Nanobody designs against phosphohistidine phosphatase SixA

The starting design is a nanobody, a single antibody variable domain, modelled with all three of its binding loops (CDR1, CDR2 and CDR3) against the phosphohistidine phosphatase SixA. Every structure and every effect on binding described here comes from computation, not experiment.

Target sequence: MRLYLMQHGKAKPKEVDPERNLSEEGVKEVERVAAFLEKAGIRVERIYHSGKRRAEQTAEIVAKHLGVEAKMAEGLDPLADIGIWAERLEKLDEDVMLVGHLPHLSRLANYLLSGNPDLDAVAFTFGGVVCLEREERKWRLLWAVRPEIVV

Starting binder sequence: QVQLQESGGGLVQAGDSLRLSCTTSGSTFSIIAMGWFRQAPGEEREFGASISRSGRTYYADSVKGRFTISRDNAKNTVYLQMNSLKAEDTAVYYCAALAGFGGLPNIEVLYWGQGTQVTVSS

This is the structural model for those sequences.
């Protein structure tokens, strides 16, 4: 199975927008990445997000491009216990995208790859996507993309 | 949910050293990155330094070589050692809990401290 970990796009500061909706730049960058994933033929059964506005908006943009539904799920907040999704993912055989936040996404990715959530090997950025693959109970990094490298 | 308390600010002379501390309440200190920002009178709050969960550091050019950020996970505390202080270092210094480490500009502030005043007289 393939797992797509996406950090939400750039958001407005809380002082400007208390709900922290995506900035104009954040929307443009997420649209560019979503279009790239669509053109690459990326398919997922479901997109999950944290429920925070910035993650929800990011997930909905990608969902529109990939022709799937986005859903809120527990355990995707910035400081959530990584065990929640690590355990859930062991039982999933369908391809999914998680739209979330740092440090949670980084800690989850490093844990799946190495057993060490504090390994600082996989760099996330706003609107970036990291693709992991589980094969025979082992996780591997397949690729990572960032808005600045897609057209 | 996470509270940050700065201490160690005060009035010093140019060329002096000062050490700021920031103690974190709650159990999440070891899984968050920490930073120091500063705000001079009439200016925007600006990034000074950050330290990742694993101890990797980043500095603004204006403080690089003079300031050192460090952390003590046993004490839930982050420090800013400020050496060779200049009048232009006069500001309110804010501790910040950061979402993560993804390189610049991937710094997102989760929580702010209340700030501590540093005044450098010439």
């Amino acid at each position: 199975m393939r797992l797509y970990l996406m950090q939400h796009g750039k958001a407005k500061p809380k002082e400007v927008d208390p709900e922290r909706n995506l900035s104009e730049e954040g929307v443009k960058e997420v649209e560019r990445v979503a279009a790239f994933l669509e053109k690459a033929g990326i398919r997922v059964e479901r997109i999950y997000h944290s429920g925070k506005r910035r993650a929800e908006q990011t997930a909905e943009i990608v969902a529109k491009h990939l022709g799937v539904e986005a859903k809120m799920a527990e355990g995707l907040d910035p400081l959530a216990d990584i065990g929640i999704w690590a355990e859930r993912l062991e039982k999933l055989d369908e391809d999914v995208m998680l739209v979330g936040h740092l440090p949670h996404l980084s800690r989850l990715a490093n844990y799946l790859l190495s057993g060490n959530p504090d390994l600082d090997a996989v760099a996330f950025t706003f609107g970036g996507v990291v693709c992991l693959e589980r094969e025979e109970r082992k996780w591997r990094l397949l690729w990572a993309v960032r808005p600045e490298i897609v057209v | 949910q996470v509270q940050l308390q700065e201490s160690g600010g005060g009035l010093v002379q140019a060329g002096d050293s000062l050490r700021l501390s920031c103690t974190t309440s709650g159990s999440t200190f070891s899984i968050i990155a920490m930073g120091w920002f500063r705000q001079a009178p009439g200016e925007e709050r600006e990034f000074g330094a950050s330290i990742s969960r694993s101890g990797r550091t980043y500095y603004a050019d204006s403080v690089k070589g003079r300031f050192t950020i460090s952390r003590d996970n046993a004490k839930n505390t982050v420090y800013l050692q400020m050496n060779s202080l200049k009048a232009e270092d006069t500001a309110v210094y804010y501790c910040a809990a950061l979402a993560g480490f993804g390189g610049l500009p991937n710094i997102e502030v989760l929580y702010w401290g209340q700030g501590t005043q540093v005044t450098v007289s010439s």

Residues are numbered sequentially along each chain, not by an antibody scheme. The binder's Ile31 in CDR1 and Arg53 in CDR2 both rest against the target's Arg107, and Arg53 forms a salt bridge with target Asp118. In CDR3, Ala99, Phe101 and Leu110 lie against target Leu102, Asp120 and Pro78, respectively. Binder Asn106 hydrogen-bonds to the backbone of target Phe124 and meets Phe126, while binder Glu108 lies along target Arg20 and Phe126 and forms salt bridges with Arg20 and Arg54.

Each design below is made by editing the best binder so far, called the parent, and is compared with it.

1. Is histidine in place of Ser54, together with tyrosine in place of Phe101, a predicted upgrade? Result: Yes, an upgrade. In CDR2, Ser54 only grazes target Asp120, whereas the longer histidine hydrogen-bonds to it. In CDR3, Phe101 lies against that same aspartate, but tyrosine settles against target Leu102 and Ala123 and hydrogen-bonds to the backbone of Phe124. The aspartate thus gains a polar partner and the ring finds more hydrophobic neighbours. Either change could account for the gain, and both edits are carried forward.

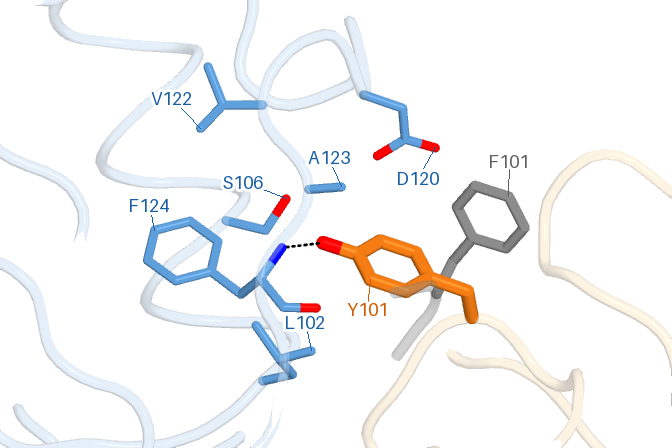
Tyrosine (orange) in place of the binder's Phe101 (gray), with target residues including Leu102, Asp120, Ala123 and Phe124 in blue. Only one of the repeated predictions is pictured each time, with dashes for its possible hydrogen bonds; the text follows the consensus of the predictions, so the two can differ.

2. Does predicted binding stay intact with phenylalanine in place of Ile31 and leucine in place of Asn106? Result: No, it weakens. Phenylalanine in CDR1 rests on target Arg107, as isoleucine does. In this parent, Asn106 in CDR3 touches target Thr125 and Phe126 and hydrogen-bonds to Thr125; leucine touches both but has no polar side-chain group to make the bond. The cost could come from the bulkier ring at position 31, the nonpolar side chain at 106, or both. The parent stays.

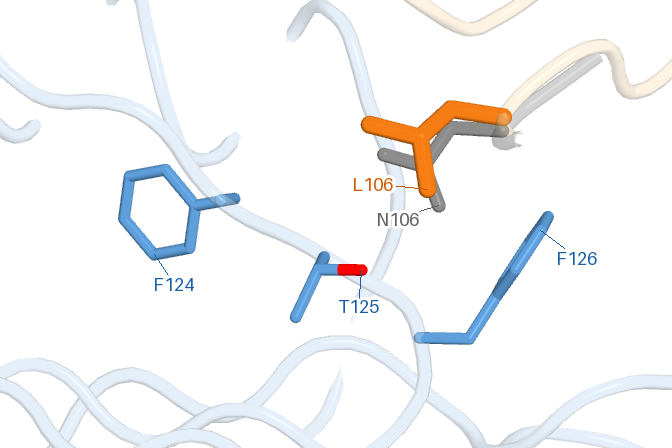
Leucine in place of the binder's Asn106, beside target Phe124, Thr125 and Phe126.

3. With methionine in place of Ile31, is the binder expected to attach better than before? Result: No, about as before. The flexible, hydrophobic methionine keeps the CDR1 contact with target Arg107. Elsewhere, binder Asn106 loses both its hydrogen bond and its packing with target Thr125, which suggests that this bond is not essential. The edit is not kept.

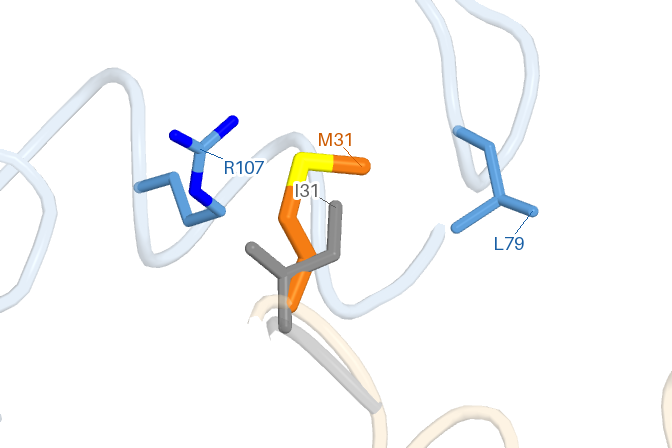
Methionine in place of the binder's Ile31, with target Leu79 and Arg107.

4. If isoleucine in place of Thr28 and aspartate in place of Asn106 are the only differences from the parent, does computed binding remain the same? Result: Yes, it remains about the same. Isoleucine in CDR1 lies against target Leu79, as the similarly branched threonine does. Aspartate, close to asparagine in shape, keeps the hydrogen bond to target Thr125 and the contact with Phe126, though it no longer packs against Thr125. Both replacements seem to do much the same job as the originals, and neither is carried forward.

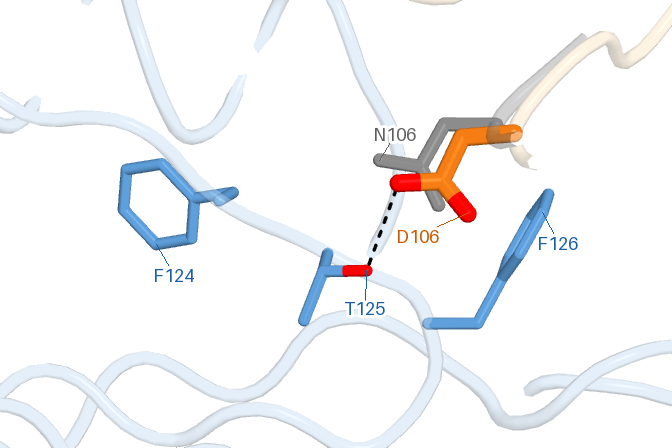
Aspartate in place of the binder's Asn106, beside target Phe124, Thr125 and Phe126.

5. Is glycine in place of Pro105, with aspartate in place of Glu108, a predicted upgrade? Result: No, more of a sidegrade. Both edits are in CDR3, where position 105 only brushes target Phe126 before and after. The shorter aspartate keeps glutamate's hydrogen bond to target His8, salt bridge with Arg20 and contact with Phe126, but gives up the bridge to Arg54 and the packing along Arg20. Binder Arg53 and His54 also lose their polar links to target Asp120, as does binder Asn106 to target Thr125. The contacts do not explain why these losses cost so little. The parent is unchanged.

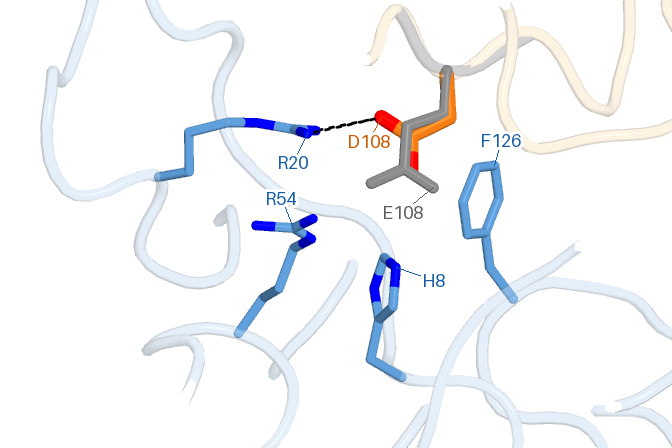
Aspartate in place of the binder's Glu108, with target His8, Arg20, Arg54 and Phe126.

6. Does modelled binding stay intact with asparagine in place of Ala99? Result: Yes, intact, at about the parent's level. Both side chains at this CDR3 position touch target Leu102. There appears to be room for a larger residue, but the amide finds no hydrogen-bond partner on the target. Alanine is retained.

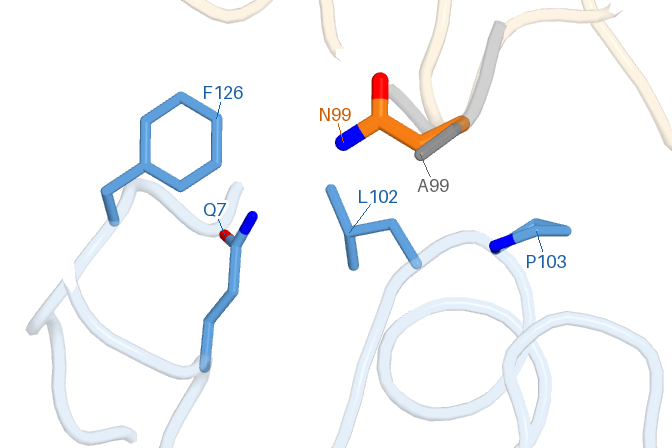
Asparagine in place of the binder's Ala99, with target Gln7, Leu102, Pro103 and Phe126.

7. With leucine in place of Ile32, is the binder predicted to attach better than before? Result: Yes, it attaches better. Isoleucine in CDR1 only skims target Leu79 and Pro103, while leucine packs against both, and binder Tyr111 also comes to rest on Leu79. The two side chains are the same size, but leucine branches farther from the backbone, which probably puts its bulk where this hydrophobic patch can meet it. This design becomes the parent.

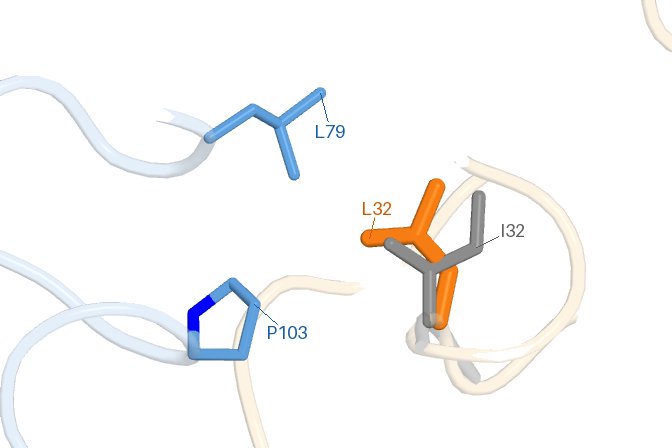
Leucine in place of the binder's Ile32, beside target Leu79 and Pro103.

8. If glycine in place of Leu110 is the only difference from the parent, does predicted binding remain the same? Result: No, it decreases sharply. Leu110 in CDR3 sits against the ring of target Pro78. The glycine design cannot be placed reliably on the target, so its contacts are unknown. Removing the side chain plausibly sacrifices hydrophobic packing and may also loosen the loop. Leucine stays.

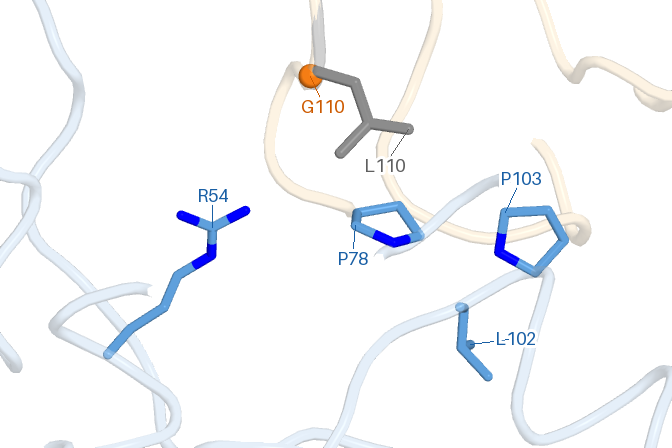
Glycine in place of the binder's Leu110, overlaid on the parent's pose, with target Arg54, Pro78, Leu102 and Pro103.

9. Is histidine in place of Ile107 a computed upgrade? Result: No, a downgrade. Either residue at this CDR3 position makes only glancing contact with target Phe126, and binder His54 even gains a hydrogen bond to the backbone of target Asp118. The contacts do not explain the decline, though isoleucine may help shape the loop. The edit is dropped.

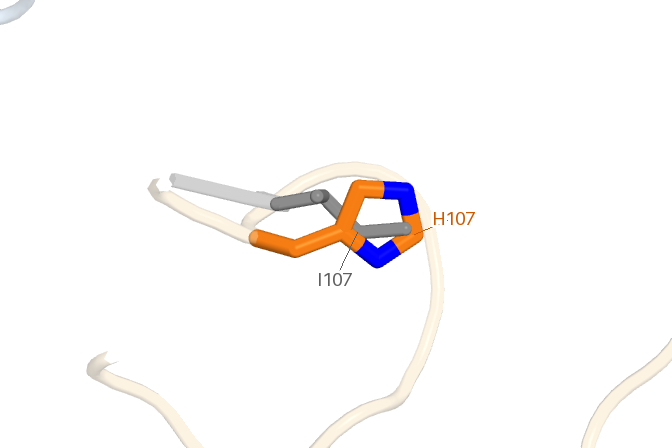
Histidine in place of the binder's Ile107, with no target residue near enough to be drawn.

10. Does predicted binding stay intact with valine in place of Leu32 and phenylalanine in place of Leu110? Result: No, it weakens greatly. The shorter valine loses target Pro103 and scarcely reaches Leu79, while phenylalanine keeps target Pro78 and adds Pro103. Binder Glu108, Tyr111 and Trp112 lose their packing against target Phe126, Leu79 and Glu15, respectively, although binder His54 gains contact with target Asp120 and a hydrogen bond to the Asp118 backbone. Too little bulk at 32, too much at 110, or both may spoil the fit. Neither edit is kept.

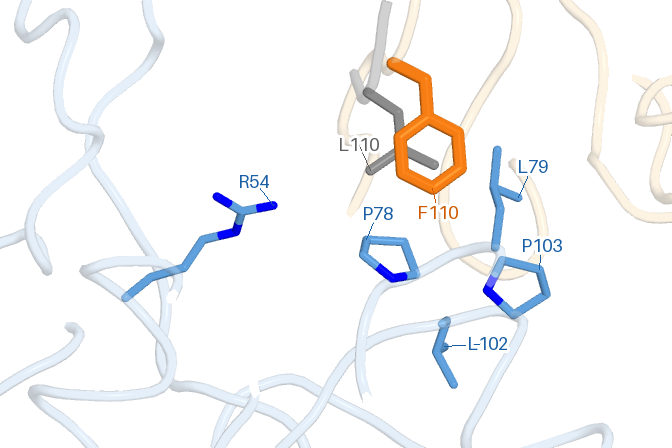
Phenylalanine in place of the binder's Leu110, with target Arg54, Pro78, Leu79, Leu102 and Pro103.

11. With serine in place of Thr28 and aspartate in place of Leu32, is the binder expected to attach better? Result: No, it attaches far less well. In the parent, both CDR1 residues lie against target Leu79, and Leu32 also meets target Pro103. The edited binder's placement is too uncertain to show new contacts. A charged aspartate facing a hydrophobic patch is a likely cause, since burying it means stripping away its water, but the loss of threonine's methyl group may contribute. The parent stands.

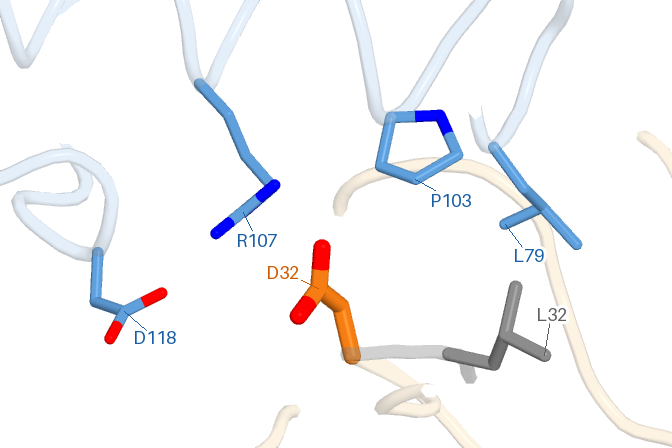
Aspartate in place of the binder's Leu32, with target Leu79, Pro103, Arg107 and Asp118.

12. If isoleucine in place of Thr28 and serine in place of Tyr111 are the only differences from the parent, does modelled binding remain the same? Result: No, it decreases. Position 28 still touches target Leu79, but the small serine in CDR3 loses tyrosine's contact with that residue, and binder Leu32 slips off it too. Because isoleucine at 28 is tolerated in design 4, the missing ring is the likelier cause, although neither edit is tested alone. Both are discarded.

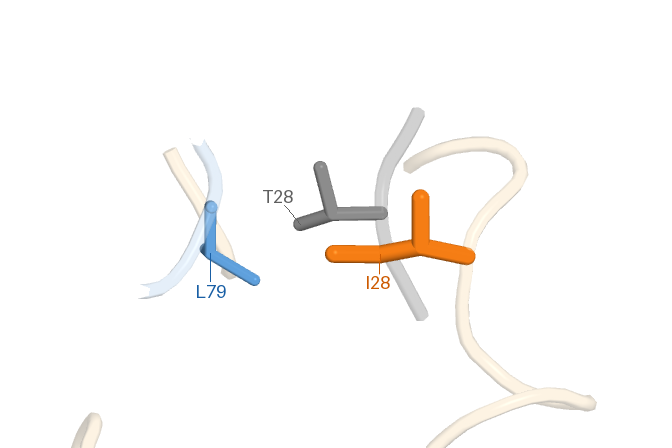
Isoleucine in place of the binder's Thr28, beside target Leu79.

13. Is lysine in place of Tyr111 a predicted upgrade? Result: No, a downgrade. Tyrosine lies against target Leu79, whereas lysine makes no lasting contact with the target. This single edit shows that the position matters, probably because a broad ring covers leucine in a way that a flexible, charged chain does not. Tyrosine stays.

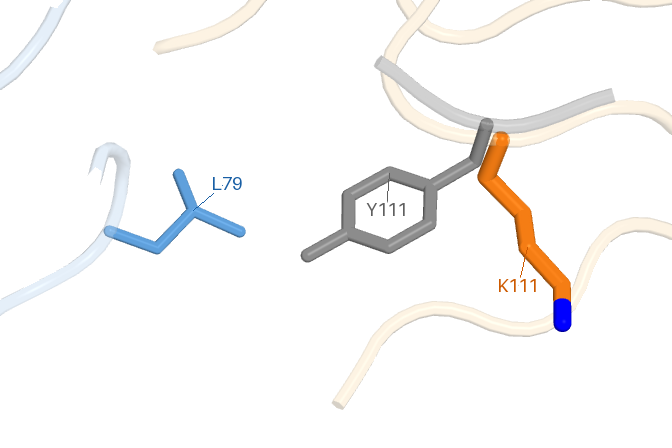
Lysine in place of the binder's Tyr111, with target Leu79.

14. Does computed binding stay intact with aspartate in place of both Gly103 and Pro105? Result: Yes, and it improves. Neither original CDR3 residue holds a contact with the target; afterwards, Asp103 still has none and Asp105 only grazes target Phe126. Elsewhere, binder His54 gains packing against target Asp120, and binder Tyr101 against target Phe124. Direct contacts do not explain the gain, which may reflect a change in loop shape or charge and cannot be assigned to either edit. Both are carried forward.

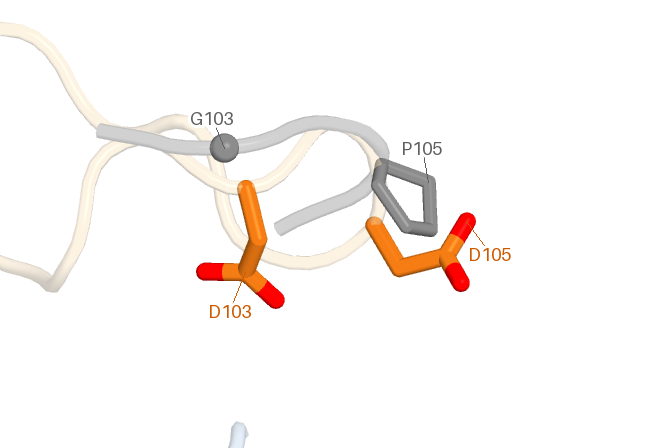
Aspartates in place of the binder's Gly103 and Pro105, with no target residue near enough to be drawn.

15. With threonine in place of Leu110, is the binder predicted to attach better than before? Result: No, it attaches far less well. The shorter, more polar threonine loses leucine's contact with target Pro78 and finds no stable substitute. Binder Leu32 also stops packing against target Pro103, and binder Arg53 against target Asp118. Together with the glycine design, this suggests that leucine's reach and hydrophobic surface help seat the wider interface. The edit is rejected.

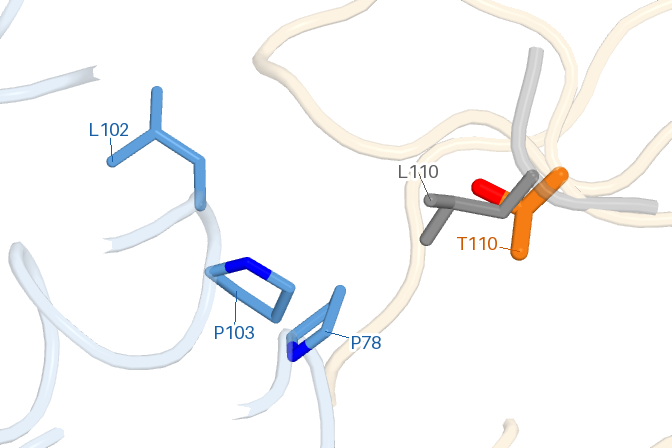
Threonine in place of the binder's Leu110, with target Pro78, Leu102 and Pro103.

The best overall is design 14, which has a confidently modelled interface and is predicted to bind far better than the start. It carries leucine in place of Ile32, histidine in place of Ser54, tyrosine in place of Phe101, and aspartates in place of Gly103 and Pro105.

Final binder sequence: QVQLQESGGGLVQAGDSLRLSCTTSGSTFSILAMGWFRQAPGEEREFGASISRHGRTYYADSVKGRFTISRDNAKNTVYLQMNSLKAEDTAVYYCAALAGYGDLDNIEVLYWGQGTQVTVSS

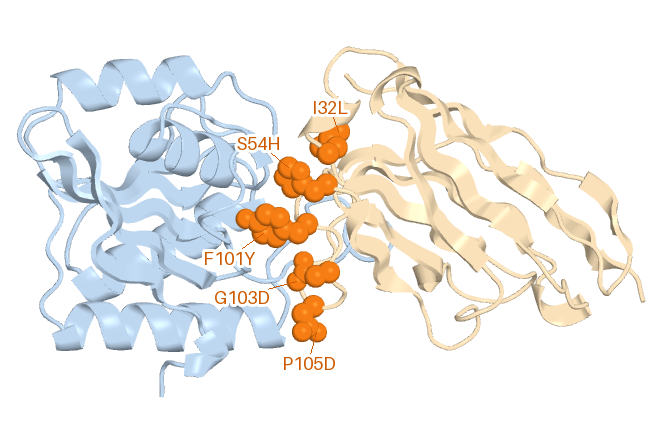
The final complex, with the target in pale blue, the binder in pale orange and the side chains that differ from the start as orange spheres.

Against SixA, the predictions most clearly favor well-fitted hydrophobic side chains over the target's Pro78, Leu79 and Pro103. The binder supplies these with leucines at 32 and 110 and tyrosine at 111, with Thr28 alongside. They also favor the pairing of binder His54, which hydrogen-bonds to target Asp120, with binder Tyr101, which in the final model packs against target Leu102, Ala123 and Phe124 and hydrogen-bonds to Ser106 and the Phe124 backbone. The binder's aspartates at 103 and 105 are likewise favored as a pair, despite little direct contact.

Other binder residues complete the interface: Glu108 pairs with target His8, Arg20 and Arg54, Arg53 with target Asp118, and the framework's Trp112 with target Glu15, while Ile31 and Asn106 rest on target Arg107 and Phe126. Methionine at 31, asparagine at 99 and, within paired edits, isoleucine at 28 and aspartate at 106 or 108 are tolerated without predicted gain.

The predictions disfavor glycine or threonine at 110, lysine at 111 and histidine at 107. On the less certain evidence of paired edits, they also argue against a shorter or charged residue at 32, phenylalanine at 31 or 110, leucine at 106 and serine at 111. All the largest predicted losses involve replacing the binder's Leu32 or Leu110, so these are the side chains to preserve first.